# Mutations at an antibody interface with a Bacteroidota thiamine-binding domain protein

An asparagine in a loop between a helix and a strand lies at the centre of this site, within reach of both antibody chains. The target is a thiamine-binding protein domain-containing protein from Bacteroidota, and the binder is an antibody Fv.

Target sequence: MEKQVTAEMSFFPVQTGDYKSEINKAIEIIRGFNLEYKIGLLSTTVRGDQTLIFKMVYKVFSSMDEQCKFVLSVKYSNLPL

Starting Fv: VH: QVQLVQSGAEVKKPGSSVKVSCKASGGTLRGSFFSWVRQAPGQGLEWMGWIQFLYGVTNYAQKFQGRVIITADESSNTAYMELNSLKSEDTAVYYCAKDDLPKSPHDEIGTLAIAGIWGQGTMVTVSS VL: DIVLTQTPLSLPVSLGDQASISCRSSQSILFFDGEYYFHWYLQKPGQSPKLLIYKVSNRFSGVPDRFSGSGSGTDFTLKISRVEAEDLGVYFCSQVTRSSRETFGAGTKLELK

Predicted complex (target, then binder):
Amino acid sequence: MEKQVTAEMSFFPVQTGDYKSEINKAIEIIRGFNLEYKIGLLSTTVRGDQTLIFKMVYKVFSSMDEQCKFVLSVKYSNLPL
Amino acid sequence: QVQLVQSGAEVKKPGSSVKVSCKASGGTLRGSFFSWVRQAPGQGLEWMGWIQFLYGVTNYAQKFQGRVIITADESSNTAYMELNSLKSEDTAVYYCAKDDLPKSPHDEIGTLAIAGIWGQGTMVTVSS
Amino acid sequence: DIVLTQTPLSLPVSLGDQASISCRSSQSILFFDGEYYFHWYLQKPGQSPKLLIYKVSNRFSGVPDRFSGSGSGTDFTLKISRVEAEDLGVYFCSQVTRSSRETFGAGTKLELK
Repeated sequence: MEKQVTAEMSFFPVQTGDYKSEINKAIEIIRGFNLEYKIGLLSTTVRGDQTLIFKMVYKVFSSMDEQCKFVLSVKYSNLPL
Repeated sequence: QVQLVQSGAEVKKPGSSVKVSCKASGGTLRGSFFSWVRQAPGQGLEWMGWIQFLYGVTNYAQKFQGRVIITADESSNTAYMELNSLKSEDTAVYYCAKDDLPKSPHDEIGTLAIAGIWGQGTMVTVSS
Repeated sequence: DIVLTQTPLSLPVSLGDQASISCRSSQSILFFDGEYYFHWYLQKPGQSPKLLIYKVSNRFSGVPDRFSGSGSGTDFTLKISRVEAEDLGVYFCSQVTRSSRETFGAGTKLELK
């Protein structure tokens, strides 16, 4: 049984003078998972297959760990939209 | 303009494996998705899976899970599809395809990949 | 998994006719962008499939305006206003699921009477 997950993600780079650049890098990683997403003012909502969602979150963290210091907040939900 | 050129036809025995290549030329391949679709003689199209070229993220059709391995080599701009434990029903033309979609009218809302560019196809015949 | 049912499976026409091909999905899948990821492909004899219409109604680059797509929910239609010889072949519908997987219909063969 395929499971659908919604993730609400907030990526906060710290200790950098170019916050937009780091945020854009994180968003570009999200784009690489063929998942639907919506970029909002305070967070990005991503929805899709559970396996892809968790892989995407891991990739965002692991790739950005090499780029900058940050806080990544994620809320997961199995509720239908 | 991107072109996809696939490796040549192959004849295989049951129980063996085949690896088909799909070389892309032209344009930027970063962020691209490559899909594999097959077509048995006289039959329709069957989606097998996709790979995200740069990151190697894959998604496979349930039917092929465990038998198909899709890979990509950024240095050669080539995607590969390997199908193991071949049976006669795997006789088909295997196509690779690449997304080539117009940008979303809303940068804030992501869109799914759609196969706009197709390779010429690779015939794989499995016979005893 | 989604099941796509195309009708008719064979559509005999004369050149210049209007043609209409239907595809019914077993599920209605609407994404954040308000779109259905429902597409149409044409495979001419001896050729690879080619994308015609993406996301229900958008013509792909180089596709003539005699092709149009429409639909919503589970019911989708491809229309050809005036069939030309180069339009003959097999038309496939496809749909992408929220699991980012694709399904194709069985095809509709557009052929001369």

All structures and binding changes are computed predictions, not measurements. Numbering is sequential along each chain, not by an antibody scheme. Each step is compared with the parent sequence, the best design up to that point.

## Heavy-chain L112P

Leu112, in CDR-H3, packs against target Asn34 and Leu35. For the L112P variant, predicted affinity declines, and the mutation is dropped. Proline only grazes target Asn34, probably because its short ring cannot cover the surface that leucine reaches.

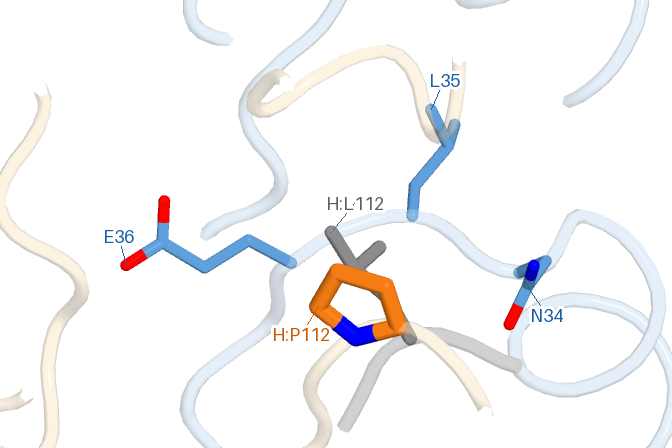
Heavy-chain L112P, with the old side chain in gray, the new one in orange, and target Asn34, Leu35 and Glu36 in blue. Throughout, dashed lines are the polar contacts of just the one model drawn; the text goes by what most predictions agree on, which may be fewer bonds.

## Heavy-chain Y55S

Tyr55, in CDR-H2, lies against Ile29, Gly32 and Lys59 on the target's helices. Y55S makes for a far worse predicted binder and is discarded. The variant cannot be placed reliably, but serine presumably lacks the bulk to span this patch.

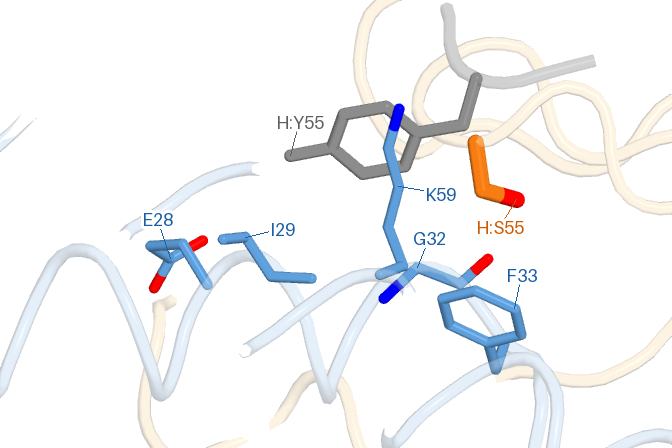
Heavy-chain Y55S laid onto the parent's pose, near target Ile29, Gly32 and Lys59.

## Heavy-chain I109V

Ile109, in CDR-H3, only brushes target Tyr37 and Lys38. Once I109V is introduced, modelled binding is neither tighter nor weaker, so the parent sequence stands. Valine makes the same faint contacts, suggesting that the missing methyl group contributes little.

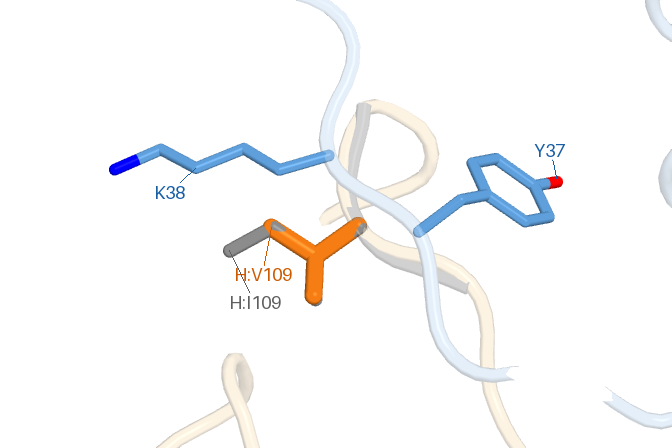
Heavy-chain I109V beside target Tyr37 and Lys38.

## Light-chain R98S and S99Y

In CDR-L3, Arg98 forms a salt bridge with target Glu36 and packs against target Arg47 despite their like charges. Ser99 hydrogen-bonds to target Glu2 and Gln4. Were the binder to take on R98S and S99Y, a large loss of binding would be expected, so neither is kept. No dependable pose emerges. Charge loss and crowding by tyrosine are both plausible causes.

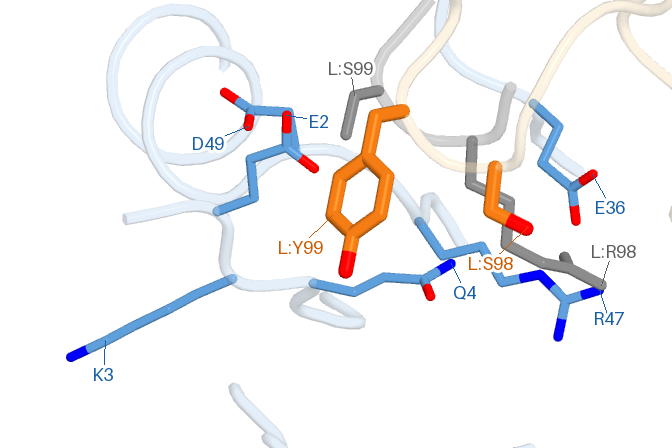
Light-chain R98S and S99Y with target Glu2, Gln4, Glu36 and Arg47.

## Heavy-chain D107Y and G110F

In CDR-H3, Asp107 skims target Arg31, Tyr37 and Ile39, while Gly110 hydrogen-bonds to target Tyr37, backbone to backbone. The D107Y/G110F variant is a weaker predicted binder and is set aside. Tyr107 reaches target Asn24 and Ile27 and makes a backbone hydrogen bond to Tyr37, and Phe110 packs on target Glu36 and Tyr37. However, heavy-chain positions 108 and 110 lose their backbone pairing with the target strand, which may outweigh the added packing.

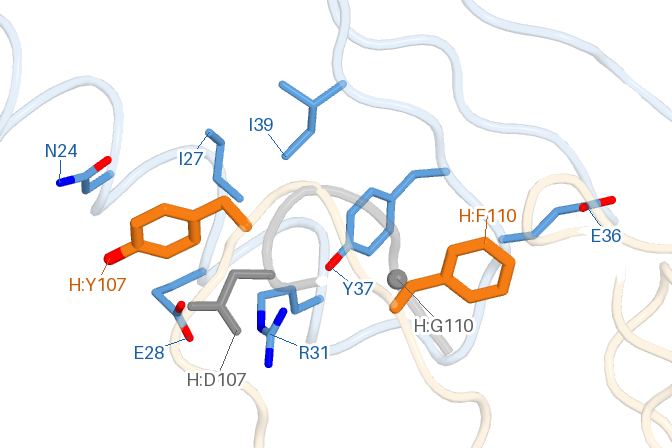
Heavy-chain D107Y and G110F, with the old binder laid onto the new pose, near target Asn24, Ile27, Glu36 and Tyr37.

## Heavy-chain E108G and I109F

Glu108 packs on target Ile39 and pairs with its backbone, while Ile109 sits loosely by target Tyr37 and Lys38. For the E108G/I109F variant, computed affinity improves, and it becomes the parent sequence. Gly108 retains the backbone bond, Phe109 packs on target Lys38, and heavy-chain Tyr55 gains contact with target Phe33. An aromatic ring suits lysine's long side chain, although neither mutation can be credited alone.

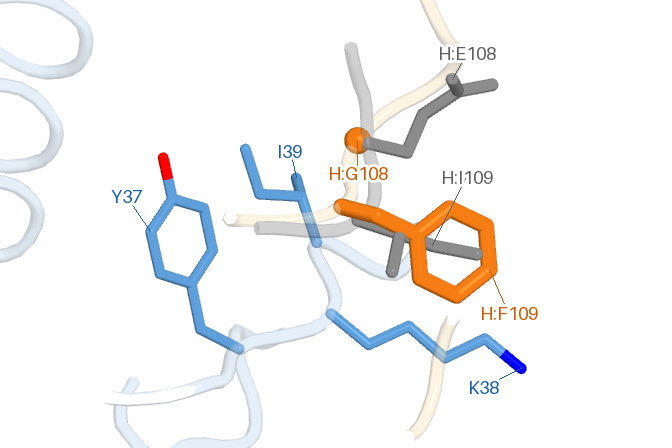
Heavy-chain E108G and I109F along target Tyr37, Lys38 and Ile39.

## Heavy-chain F33Q

Heavy-chain Phe33, in CDR-H1, covers target Gly32, Phe33 and Asn34. F33Q makes for a worse binder in the prediction and is not retained. Glutamine packs on and hydrogen-bonds to target Asn34 but leaves the other residues, and that bond apparently does not replace the ring's broad contact.

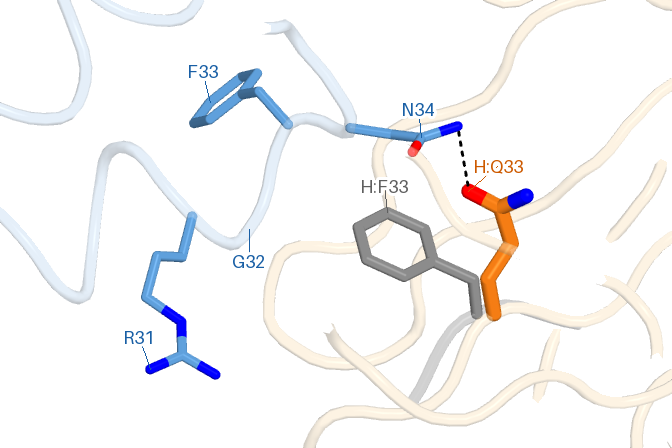
Heavy-chain F33Q facing target Gly32, Phe33 and Asn34.

## Heavy-chain T58I

Thr58, in CDR-H2, makes only marginal contact with target Leu52. With T58I, predicted binding weakens, and threonine stays. Isoleucine has no consistent target contact, and heavy-chain Tyr55 loses its contact with target Phe33. These small differences do not clearly explain the result.

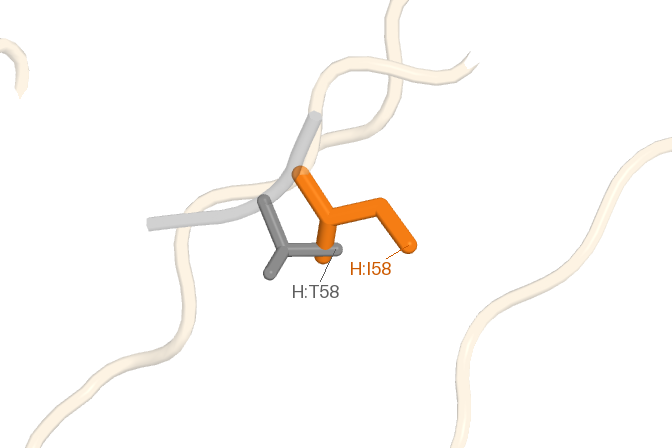
Heavy-chain T58I, with no target residue close enough to be drawn.

## Heavy-chain Q52N

Gln52, in CDR-H2, rests on target Gly32. Q52N brings an improvement in predicted binding and joins the parent sequence. Asparagine also rests on that glycine, and heavy-chain Tyr55 leaves target Phe33, as in the previous step. The contacts give no clear reason, though a shorter amide may fit better against the helix backbone.

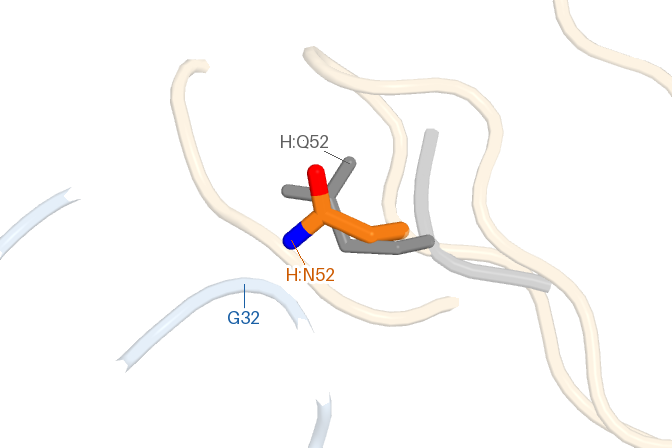
Heavy-chain Q52N next to target Gly32.

## Heavy-chain W50H

Trp50, in CDR-H2, packs against target Asn34 and Leu52. The W50H variant is a much weaker predicted binder and is discarded. Histidine touches only Asn34, so its smaller, more polar ring probably leaves the target's leucine uncovered.

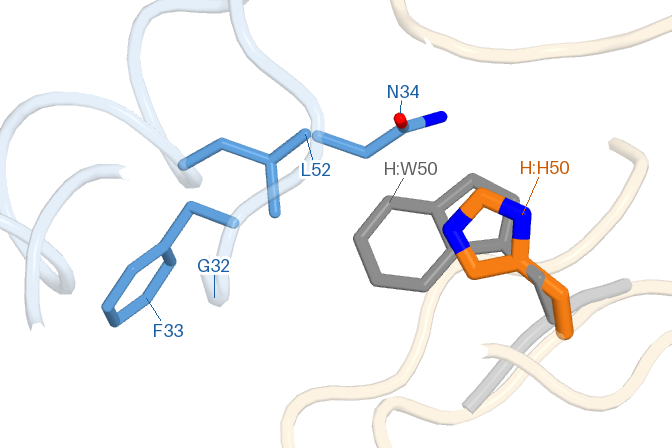
Heavy-chain W50H with target Asn34 and Leu52.

## Light-chain R98K and S99G

Arg98 lies against target Glu36 and Arg47, and Ser99 bonds to target Glu2 and Gln4. For the R98K/S99G variant, predicted affinity falls sharply, and the parent sequence is unchanged. The pose is again uncertain. Keeping a positive charge is not enough in this pair, suggesting that arginine's flat guanidinium group, serine's hydroxyl or both matter.

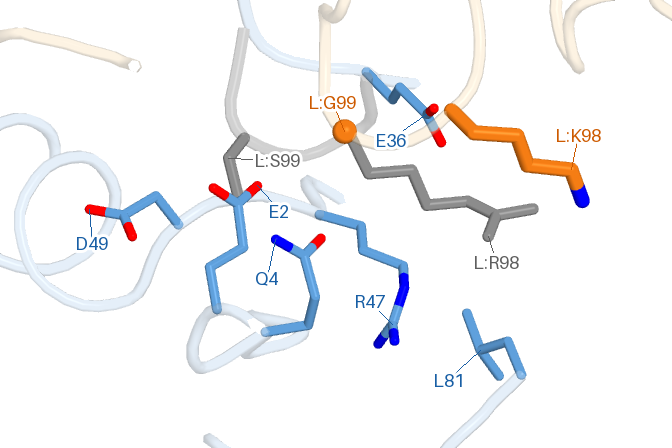
Light-chain R98K and S99G with target Glu2, Gln4, Glu36 and Arg47.

## Heavy-chain N59I and light-chain F32Y

Heavy-chain Asn59, in CDR-H2, grazes target Leu52. Light-chain Phe32, in CDR-L1, makes a backbone hydrogen bond to target Glu36 and packs against Glu36, Tyr37, Lys38, Thr45 and Arg47. Together, N59I and F32Y make for a worse modelled binder and are dropped. Ile59 packs on target Leu52, and Tyr32 keeps the old contacts while bonding to the backbone of target Leu81. These gains leave the decline unexplained.

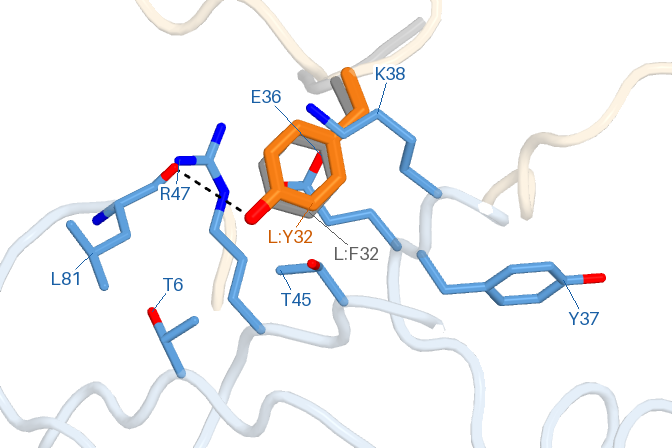
Light-chain F32Y with target Glu36, Lys38, Thr45, Arg47 and Leu81.

## Heavy-chain G31N

Gly31, in CDR-H1, has no consistent contact with the target. Once G31N is introduced, predicted binding tightens, and the mutation is carried forward. Asparagine hydrogen-bonds to the backbone of target Glu28, and its own backbone bonds to target Arg31. These bonds probably anchor the loop to the helix.

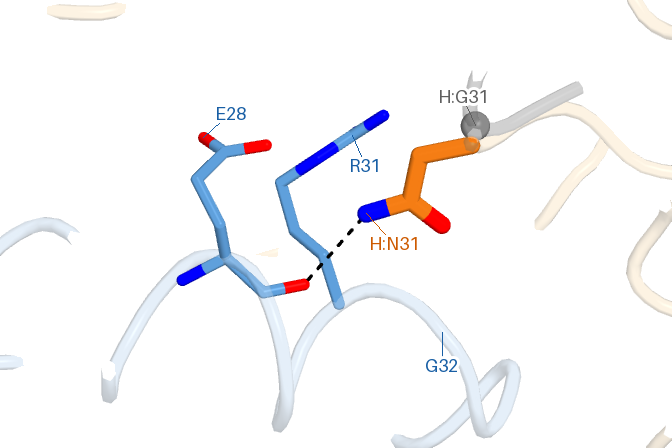
Heavy-chain G31N beside target Glu28, Arg31 and Gly32.

## Heavy-chain G110D

Gly110 pairs with the backbone of target Tyr37. With G110D, a loss of binding is predicted, so glycine remains. Aspartate forms a salt bridge with target Arg31 and both packs on and hydrogen-bonds to Tyr37, but the backbone pairing disappears. As with phenylalanine, a side chain here seems to obstruct close approach to the strand.

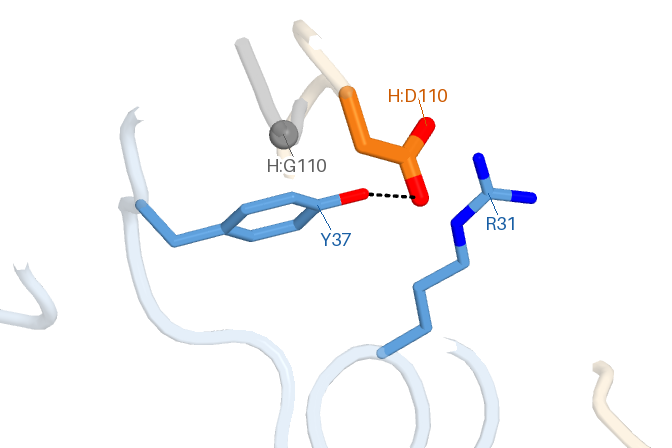
Heavy-chain G110D with target Arg31 and Tyr37.

## Light-chain S99N

Ser99 hydrogen-bonds to target Glu2 and Gln4. The S99N variant is predicted to bind about equally well and is not adopted. Asparagine bonds to and packs on target Gln4 and Asp49, apparently trading one acidic partner for another.

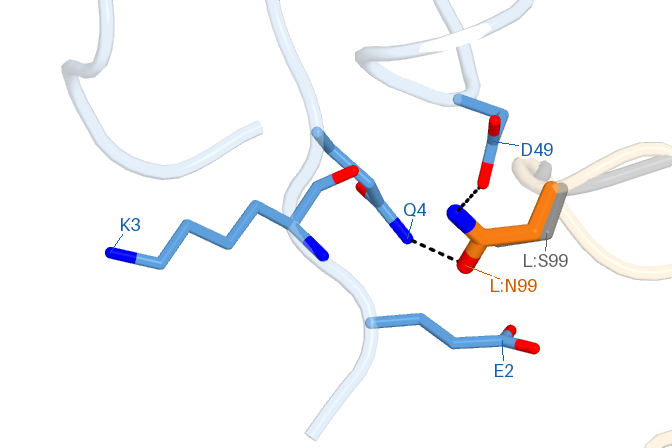
Light-chain S99N among target Glu2, Gln4 and Asp49.

## Heavy-chain W50L

In the current parent sequence, Trp50 touches target Phe33, Asn34 and Leu52. For the W50L variant, computed affinity declines, and tryptophan stays. Leucine reaches only Asn34, and heavy-chain Phe33 also loses contact with target Phe33. Together with the histidine result, this suggests that the position needs tryptophan's breadth.

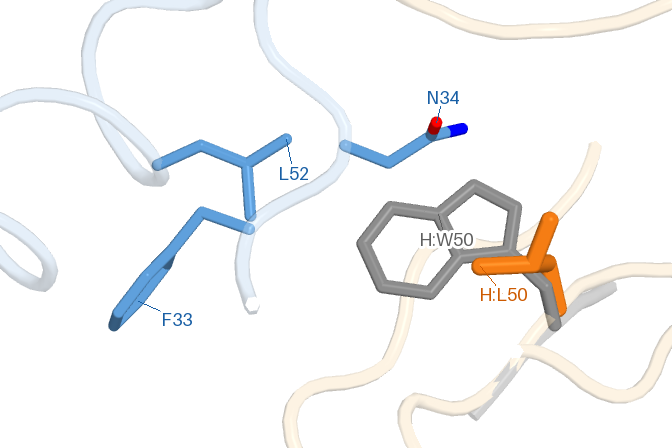
Heavy-chain W50L with target Phe33, Asn34 and Leu52.

## Heavy-chain K103E and light-chain S100Y

Heavy-chain Lys103, in CDR-H3, sits near the like-charged target Arg31. Light-chain Ser100, in CDR-L3, packs on target Asn34 and hydrogen-bonds to its backbone. K103E with S100Y makes for a far worse predicted binder, and neither is kept. Glu103 finds no stable partner, and Tyr100 keeps the packing but loses the hydrogen bond. That loss may contribute, but the two effects cannot be separated.

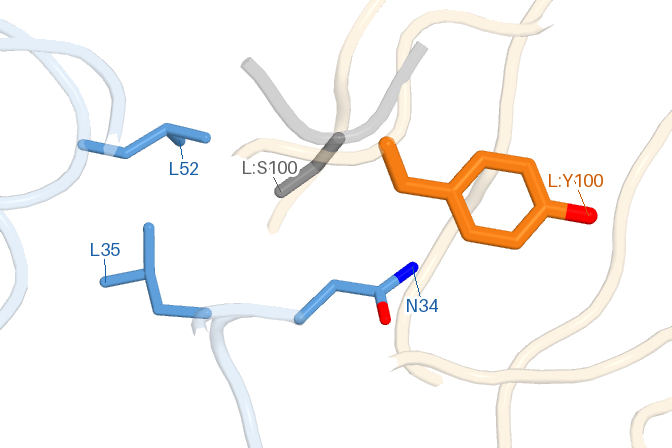
Light-chain S100Y near target Asn34, Leu35 and Leu52.

## The final design

The best design carries heavy-chain G31N, Q52N, E108G and I109F, and is predicted to bind far better than the starting Fv. In its confidently modelled interface, heavy-chain Asn52 also hydrogen-bonds to the backbone of target Gly32.

Final Fv: VH: QVQLVQSGAEVKKPGSSVKVSCKASGGTLRNSFFSWVRQAPGQGLEWMGWINFLYGVTNYAQKFQGRVIITADESSNTAYMELNSLKSEDTAVYYCAKDDLPKSPHDGFGTLAIAGIWGQGTMVTVSS VL: DIVLTQTPLSLPVSLGDQASISCRSSQSILFFDGEYYFHWYLQKPGQSPKLLIYKVSNRFSGVPDRFSGSGSGTDFTLKISRVEAEDLGVYFCSQVTRSSRETFGAGTKLELK

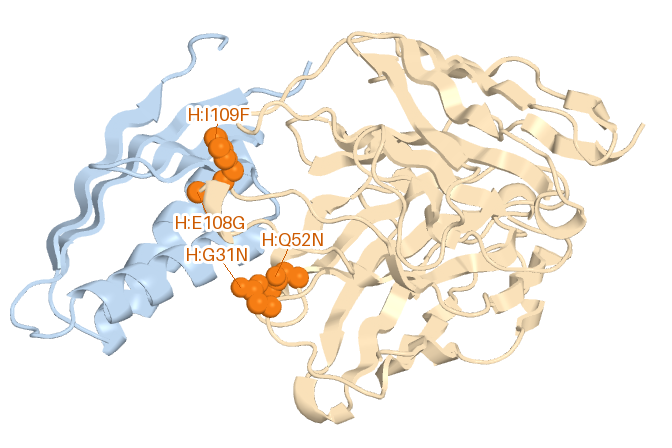
The final complex, with the target in pale blue, the binder in pale orange and side chains that differ from the start as orange spheres.

## What the target wants from a binder

Around target Asn34 and the neighbouring helices, the predictions favor large aromatics at heavy-chain 33, 50 and 55, with leucine at 112. Short amides at heavy-chain 31 and 52 suit the helix backbone at target Glu28 and Gly32. Along the strand from target Tyr37 to Ile39, they favor backbone pairing through heavy-chain Gly110 and the jointly introduced Gly108 and Phe109.

In the light chain, the favored arrangement keeps Phe32 and Arg98 against target Glu36, serine or asparagine at 99, and Ser100 bonded to the Asn34 backbone, though only position 99 is tested alone. The predictions argue against shrinking the heavy-chain aromatics, placing a side chain at heavy-chain 110, or replacing light-chain Arg98 and Ser99 together. New contacts, even a salt bridge, do not appear to compensate for lost backbone pairing.